# Reading a nanobody interface with phosphoglycerate mutase

The target is phosphoglycerate mutase from Alphaproteobacteria.

Target sequence: MAGASLILVRHGRPLIDPDRPSTTWPLCPEGREAVEALAEKIAAYRPVAVATSPEPKARETAEIIAGRLGLPVGLDPGLHEHKRQSLSFGTEEAFREKIARIFEAPGQPVGGIETADAACERLSAALAQHRSRPLVAVTHGTVLSVYVARLLGLDAHDLWRSLHLPDAFVLDADGSLIERL

Starting nanobody, numbered sequentially along the chain: QVQLQESGGGLVQPGSSLRLSCAASGFLFSLSYMHWVRQAPGKGPEWVSIINSNGGRTNYATSVKGRFSISRDNPSKTLYLQMNSLRPEDSAVYYCARASYDFRRRERIVSSKYRGQGTQVTVSS

The predicted pose of the binder on its target:
């Protein structure tokens, strides 16, 4: 019987600090609570390994999940967010427009250093290095959206707009979606 | 469970039009790229058309461009293929389909669980 192989997790809601880069933000209290609820649902799939992007919000998400599972957390820089201009975002509208251009031209470095296609391949390569399954992999919204959308034949931009903080996709070994938590 | 059900095929004369429909359920239809694929007797499957999630972007195989039009209605979870100026070489079983990507093989996979049972289009004088 095909069961869960990969559980892709978008980190929980961060504590936003406009005076610091978003790469340094930890989870906010509401984000921690939501990740605790998510961890209960993930535990039902009996994962045996947890890997995470090293950014604080992702690492803290992974630590909550791994704590529930009794597992250590493995840091994997390959799980980082899509690399793009690291300037502070101005308005929410400006940020959303920049994100839209990334999905519209996935082979071009629009609005960033890394193409959407390159981010997807990087995530795929990082995931392939983790042989123990089921694996929980904690990552970020843009790169997760490109990967899951390609895997499942979805529109990546629409998927990105639908993501929650946190969000999780339970996939089987063939790459089919078992459940979105 | 994922379900795709094609309809609207039939026996028609060359030059005729047909409109195919595909009823979808059990998956993220409104987020999905959708495809039409056809398979003639004794041939492998042939990609026909693709449409993005909101219907704003479409593409077609060269053999049908200018004659076929793909569309969708997300509220009713329905995909369409308008086929005009039909030719005998358009005769095939037509499937609506989703595609997935196998990162290990680096190839797109279309399996029977990602398409319906098909609808027959036969164009003959």
């Amino acid at each position: 019987m095909a069961g869960a192989s990969l559980i892709l997790v978008r980190h929980g809601r961060p504590l936003i600090d406009p005076d610091r880069p978003s790469t340094t933000w930890p989870l906010c209290p509401e984000g921690r609570e939501a990740v605790e609820a998510l961890a209960e649902k993930i535990a039902a799939y009996r994962p045996v390994a947890v890997a995470t992007s090293p950014e604080p919000k992702a690492r803290e998400t992974a630590e909550i999940i791994a704590g529930r599972l009794g597992l250590p957390v493995g840091l994997d820089p390959g799980l980082h967010e899509h690399k793009r201009q690291s300037l502070s975002f101005g308005t929410e509208e400006a940020f959303r427009e920049k994100i839209a251009r990334i999905f519209e031209a996935p082979g071009q470095p629009v609005g960033g250093i890394e193409t959407a296609d390159a981010a997807c391949e990087r995530l795929s390569a990082a995931l392939a290095q983790h042989r123990s399954r089921p694996l929980v992999a904690v990552t970020h919204g843009t790169v997760l959206s490109v990967y899951v959308a390609r895997l499942l034949g979805l529109d990546a931009h629409d998927l990105w707009r639908s993501l929650h903080l946190p969000d999780a996709f339970v996939l089987d070994a063939d790459g089919s979606l078992i459940e979105r938590l | 469970q994922v379900q795709l059900q094609e309809s609207g095929g039939g026996l028609v004369q060359p030059g005729s039009s047909l409109r195919l429909s595909c009823a979808a359920s059990g998956f993220l239809f409104s987020l999905s790229y959708m495809h039409w694929v056809r398979q003639a007797p004794g041939k492998g499957p042939e990609w026909v058309s693709i449409i993005n999630s909101n219907g704003g972007r479409t593409n077609y195989a060269t053999s049908v461009k200018g004659r076929f039009s793909i569309s969708r209605d997300n509220p009713s979870k329905t995909l369409y293929l308008q086929m005009n100026s039909l030719r005998p070489e358009d005769s095939a079983v037509y499937y609506c389909a989703r595609a997935s990507y196998d990162f290990r093989r680096r190839e797109r996979i279309v399996s029977s669980k990602y398409r319906g049972q098909g609808t027959q289009v036969t164009v003959s004088s």

Nothing here is measured in a lab: the structures are computed, and every effect is judged from the predicted interface.

## CDR1 and the aromatic side chains of CDR3

Problem: What does L31E do in the binder's CDR1 loop?

Solution: It is predicted to impair binding severely. Binder Leu31 rests against target Leu154 and Asp158, and its backbone hydrogen-bonds to that of target Asp155. The candidate has no reliable pose, but a negative charge probably suits neither the greasy leucine nor the nearby acids.

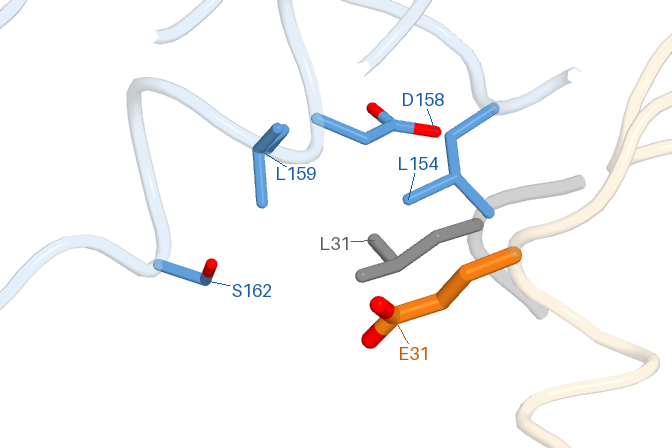
L31E beside target Leu154, Asp158, Leu159 and Ser162, with the old side chain gray, the new one orange and target residues blue. The close-ups each come from a single predicted structure, whose polar contacts are dashed; the text follows the consensus of the predictions, so the two can differ.

Problem: How does Y33L in CDR1 fare alongside Y101W and F103L in CDR3?

Solution: This candidate is predicted to bind far more weakly than the baseline. Binder Tyr33 normally lies on target Leu154 and Asp155, binder Tyr101 on target Arg150, and binder Phe103 on a patch including target Tyr147 and Leu151. Reshaping all three may spoil the fit, though their effects cannot be separated.

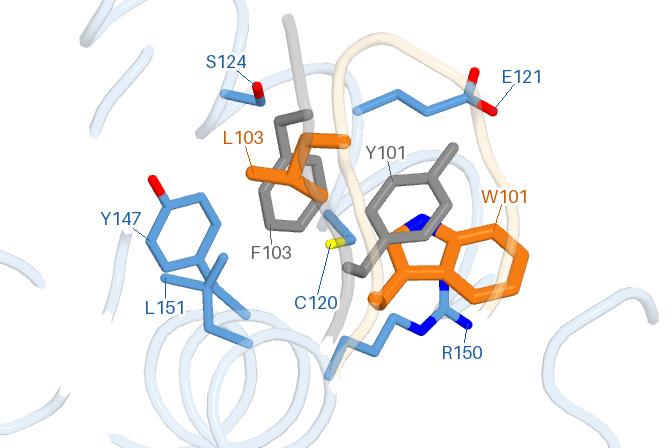
F103L and Y101W near target Cys120, Tyr147, Arg150 and Leu151.

Problem: What happens with R108Y in CDR3?

Solution: The substitution is computed to be unfavorable. Binder Arg108 has no lasting contact with the target, and the tyrosine version cannot be placed with confidence, so the contacts leave this loss unexplained.

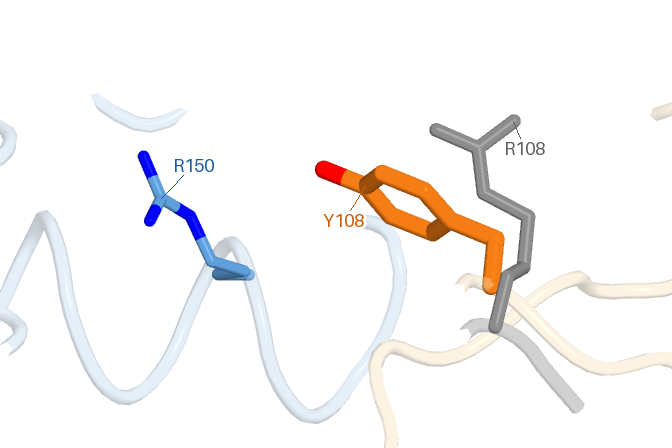
R108Y with target Arg150.

Problem: What follows from S53K in CDR2 plus S100Q and F103W in CDR3?

Solution: Binding is predicted to be much weaker. Binder Ser53 hydrogen-bonds to target Asp158, while binder Ser100 only grazes target Arg150 and Leu151. Lysine could in principle pair with the aspartate, but all three replacements are larger, and crowding is one possible cause.

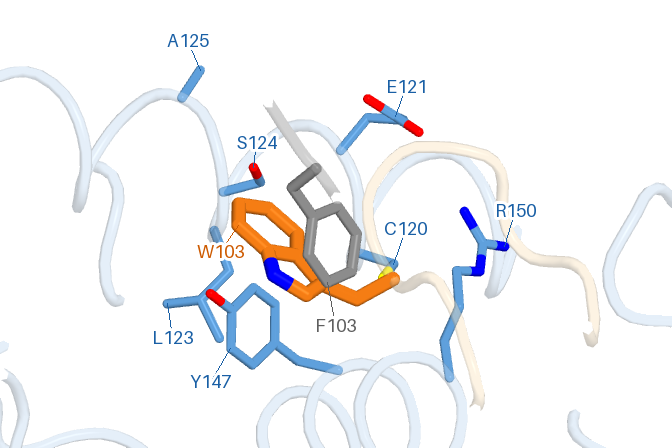
F103W laid onto the baseline pose, among target Cys120, Ser124, Tyr147 and Arg150.

Problem: What does F103L do by itself?

Solution: It is computed to be strongly unfavorable. The ring of binder Phe103 spans target Cys120, Ser124, Tyr147, Arg150 and Leu151. Leucine is also hydrophobic, yet gives no dependable pose, suggesting that this baseline needs the ring's reach or flat shape.

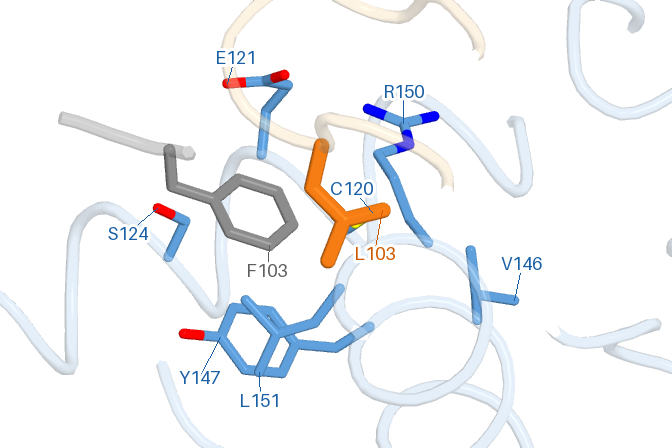
F103L overlaid on the baseline pose, with target Cys120, Ser124, Tyr147, Arg150 and Leu151.

Problem: How does the combination of Y33L, S100A and F103L compare with the baseline?

Solution: It is predicted to bind far more weakly. Two rings that rest on the target disappear, along with the hydroxyl of the binder's lightly engaged Ser100. F103L is damaging enough alone that little can be learned about its companions.

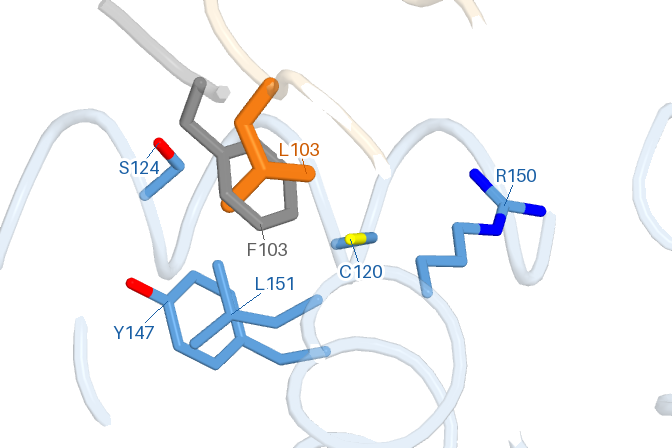
F103L with target Cys120, Ser124, Tyr147, Arg150 and Leu151.

## Across the three binding loops

Problem: What comes of one substitution per loop, with S32Q in CDR1, N52P in CDR2 and S100K in CDR3?

Solution: Together they are predicted to impair binding greatly. Binder Ser32 skims target Gly153 and Leu154, binder Ser100 is similarly peripheral, and binder Asn52 has no regular partner. Glutamine might crowd the interface, proline might distort its loop, or lysine might repel target Arg150; none is tested alone.

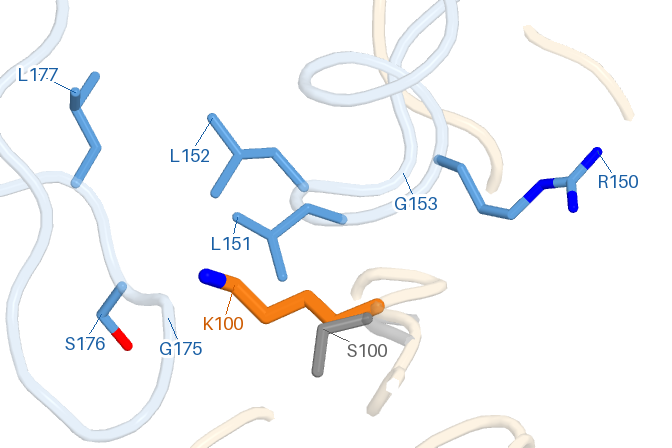
S100K near target Arg150, Leu151, Leu152 and Ser176.

Problem: What is the effect of Y33T alone in CDR1?

Solution: The change is computed to be highly unfavorable. Binder Tyr33 covers target Leu154 and Asp155 and shares a backbone hydrogen bond with target Gly153. Threonine retains a hydroxyl but yields no convincing pose, so the ring probably helps seat this stretch of backbone.

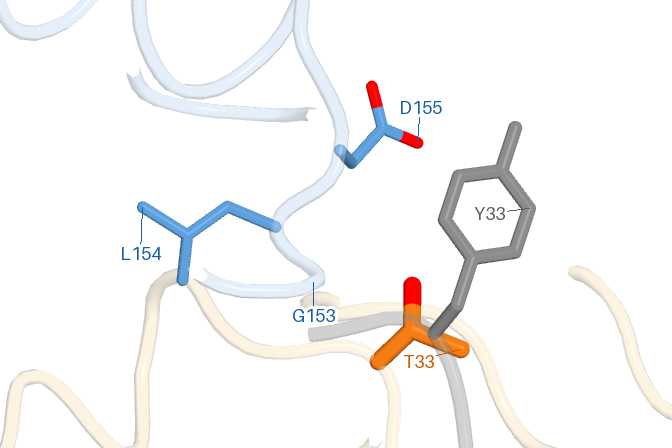
Y33T beside target Gly153, Leu154 and Asp155.

Problem: How does the binder respond to Y101E in CDR3?

Solution: It is predicted to bind much more weakly. Binder Tyr101 leans on target Arg150 and makes a backbone hydrogen bond with target Leu151. Glutamate might seem a natural partner for arginine, but the result suggests that a broad ring serves better here than an opposite charge.

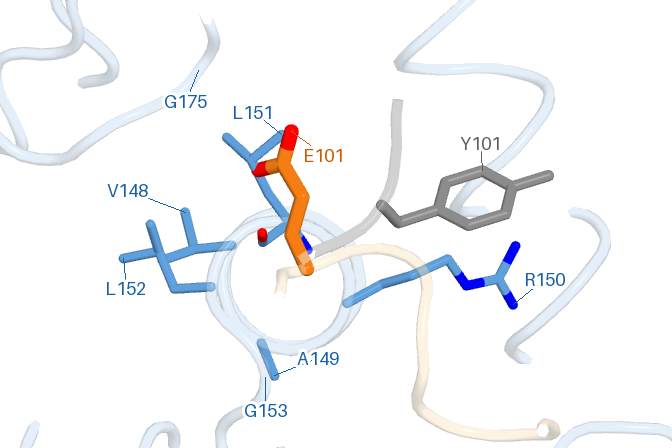
Y101E placed on the baseline pose, near target Ala149, Arg150 and Leu151.

Problem: Where does S32A in CDR1, joined by F103L and R108Y in CDR3, leave the design?

Solution: Predicted binding is far weaker. Of the three original binder residues, only Phe103 makes substantial contact. Losing its ring could account for the drop and mask whatever S32A does.

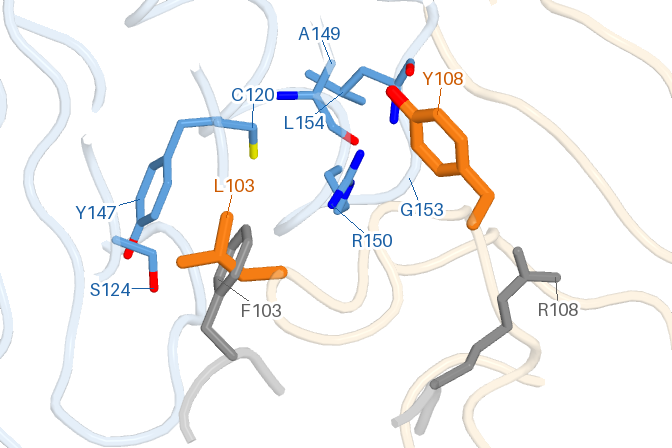
F103L and R108Y laid onto the baseline pose, with target Tyr147, Arg150, Gly153 and Leu154.

Problem: What about S30D and Y33N in CDR1, with N52Y in CDR2?

Solution: This candidate is computed to be unfavorable. Binder Ser30 and Asn52 have no consistent contacts to lose. Removing the binder's Tyr33 ring from target Leu154 and Asp155 is a plausible cause, although the combination cannot establish that.

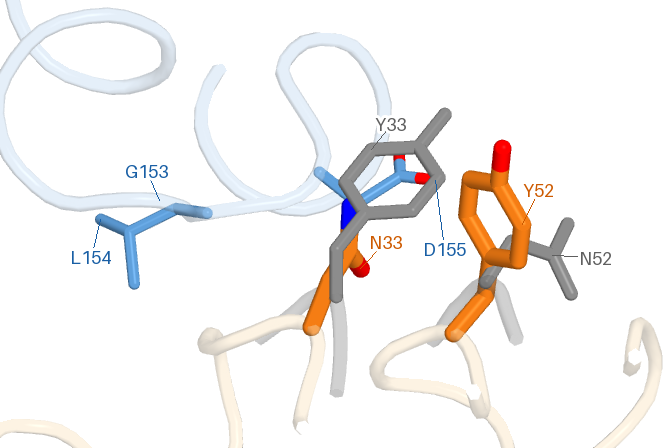
Y33N and N52Y with target Gly153, Leu154 and Asp155.

Problem: What happens when S30D in CDR1 accompanies R108Y and V110P in CDR3?

Solution: The candidate is predicted to bind far more tightly, and all three substitutions enter the baseline. Where binder Arg108 had no steady partner, Tyr108 lies against target Gly153 and hydrogen-bonds to the backbone of target Leu154. Glycine has no side chain, which can let a ring approach closely.

Other contacts shift too. Binder Ala99 meets target Gly153, and binder Arg106 gains packing and a salt bridge with target Asp117. Meanwhile, binder Phe103 lets go of target Cys120, Ser124 and Tyr147.

Since R108Y alone is unfavorable, the tyrosine appears to need one or both companions. Neither Asp30 nor Pro110 of the binder holds a target contact. Proline may restrict CDR3 to a shape that presents the tyrosine, but the credit belongs to the set.

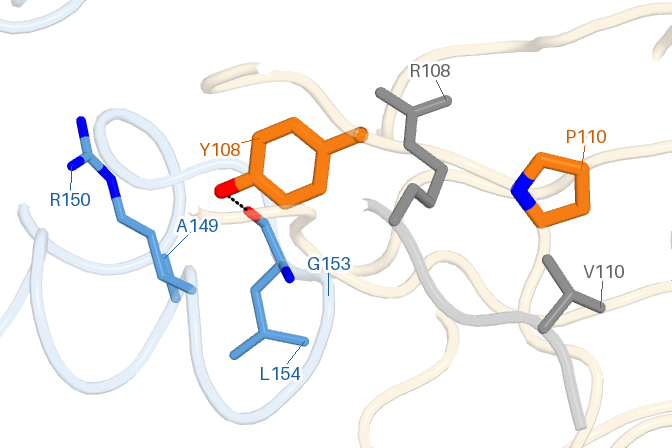
R108Y and V110P, with the old binder laid onto the new pose, near target Ala149, Arg150, Gly153 and Leu154.

Problem: On this baseline, what do Y33R in CDR1, N54G in CDR2 and R98I in CDR3 do?

Solution: They are predicted to impair binding sharply. Binder Arg98 nestles against target Leu152 and hydrogen-bonds to its backbone, a bond that an isoleucine side chain cannot make. The binder also loses its Tyr33 ring, whereas its Asn54 only brushes target Asp158. Either of the first two losses could explain why no reliable pose emerges.

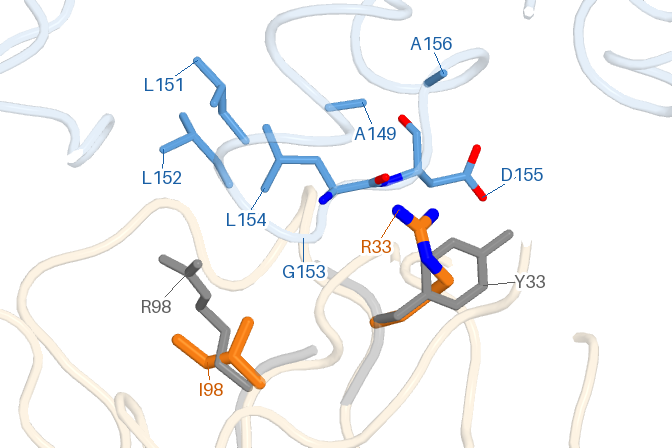
Y33R and R98I overlaid on the baseline pose, with target Leu152, Gly153, Leu154 and Asp155.

## Side chains in CDR1 and CDR3

Problem: What does S32A do as a single change in CDR1?

Solution: It is predicted to improve binding and is carried forward. Binder Ala32 skims target Gly153 and Leu154 just as the serine did, and binder Ser53 loses a hydrogen bond to target Asp155. These contacts do not explain the gain, though alanine may subtly favor a useful loop shape.

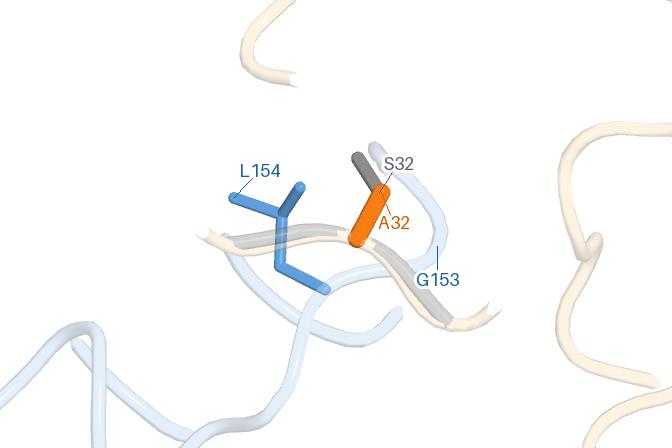
S32A beside target Gly153 and Leu154.

Problem: How does I109V in CDR3 compare with the baseline?

Solution: It is computed to be about neutral and is not kept. Neither isoleucine nor valine maintains contact with the target, which fits with one methyl group making little difference.

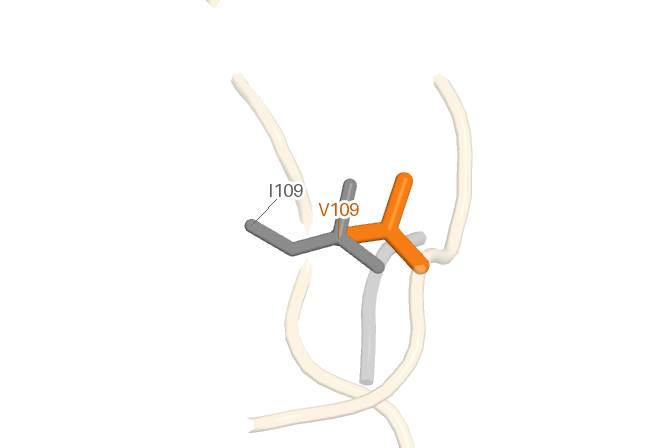
I109V, with no target residue close enough to draw.

Problem: What is the effect of Y33A in CDR1?

Solution: The candidate is predicted to bind far more weakly, so the tyrosine stays. Binder Ala33 keeps neither the packing on target Leu154 and Asp155 nor the backbone hydrogen bond to target Gly153. Packing is also lost between binder Arg98 and target Leu152, and between binder Arg106 and target Asp117. Alanine has the same backbone atoms, so the ring apparently positions its own main chain and helps steady the wider interface.

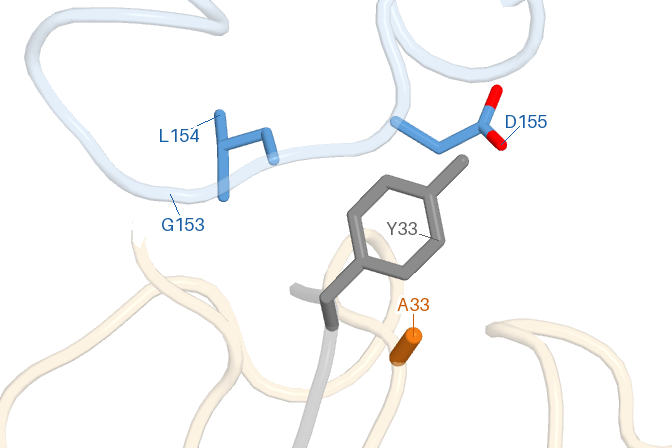
Y33A with target Gly153, Leu154 and Asp155.

## The interface as a whole

The best design carries S30D, S32A, R108Y and V110P. It is predicted to bind far more tightly than the starting nanobody, with moderate confidence in the modelled interface.

Final sequence: QVQLQESGGGLVQPGSSLRLSCAASGFLFDLAYMHWVRQAPGKGPEWVSIINSNGGRTNYATSVKGRFSISRDNPSKTLYLQMNSLRPEDSAVYYCARASYDFRRREYIPSSKYRGQGTQVTVSS

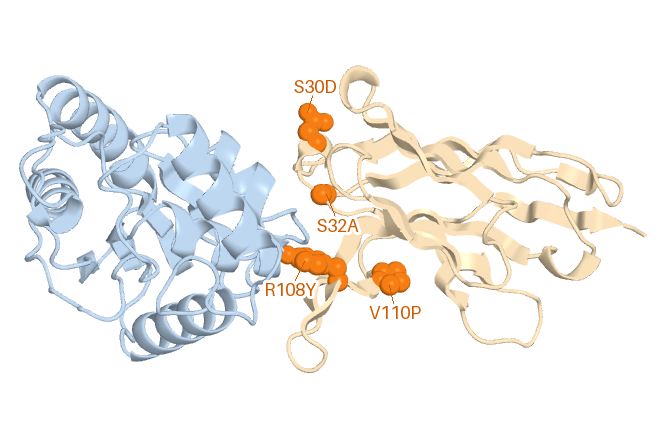
The whole final complex, with the target pale blue, the binder pale orange and side chains that differ from the start as orange spheres.

The predictions favor a binder that covers the target's Gly153 to Asp155 loop with rings and hydrophobic side chains while hydrogen-bonding to its backbone. Binder Leu28, Leu31, Tyr33 and Tyr108 all gather on target Leu154. Tyrosine at binder position 108 is favored in the company of Asp30 and Pro110, and in that setting alanine is preferred to serine at position 32.

Beside the loop, the aromatic binder residues Tyr101 and Phe103 rest on target Arg150. Polar side chains complete the modelled site: binder Arg106 forms salt bridges with target Asp117 and Glu121, and binder Arg98 bonds to the backbone of target Leu152. Binder Ser53 and Tyr114 hydrogen-bond to target Asp158 and Ser176, respectively.

The predictions disfavor glutamate at binder positions 31 and 101, small replacements for Tyr33 and, at least in the starting design, leucine in place of Phe103. They favor keeping those anchors and varying nearby positions that have few contacts, bearing in mind that a substitution's value can depend on the changes made with it.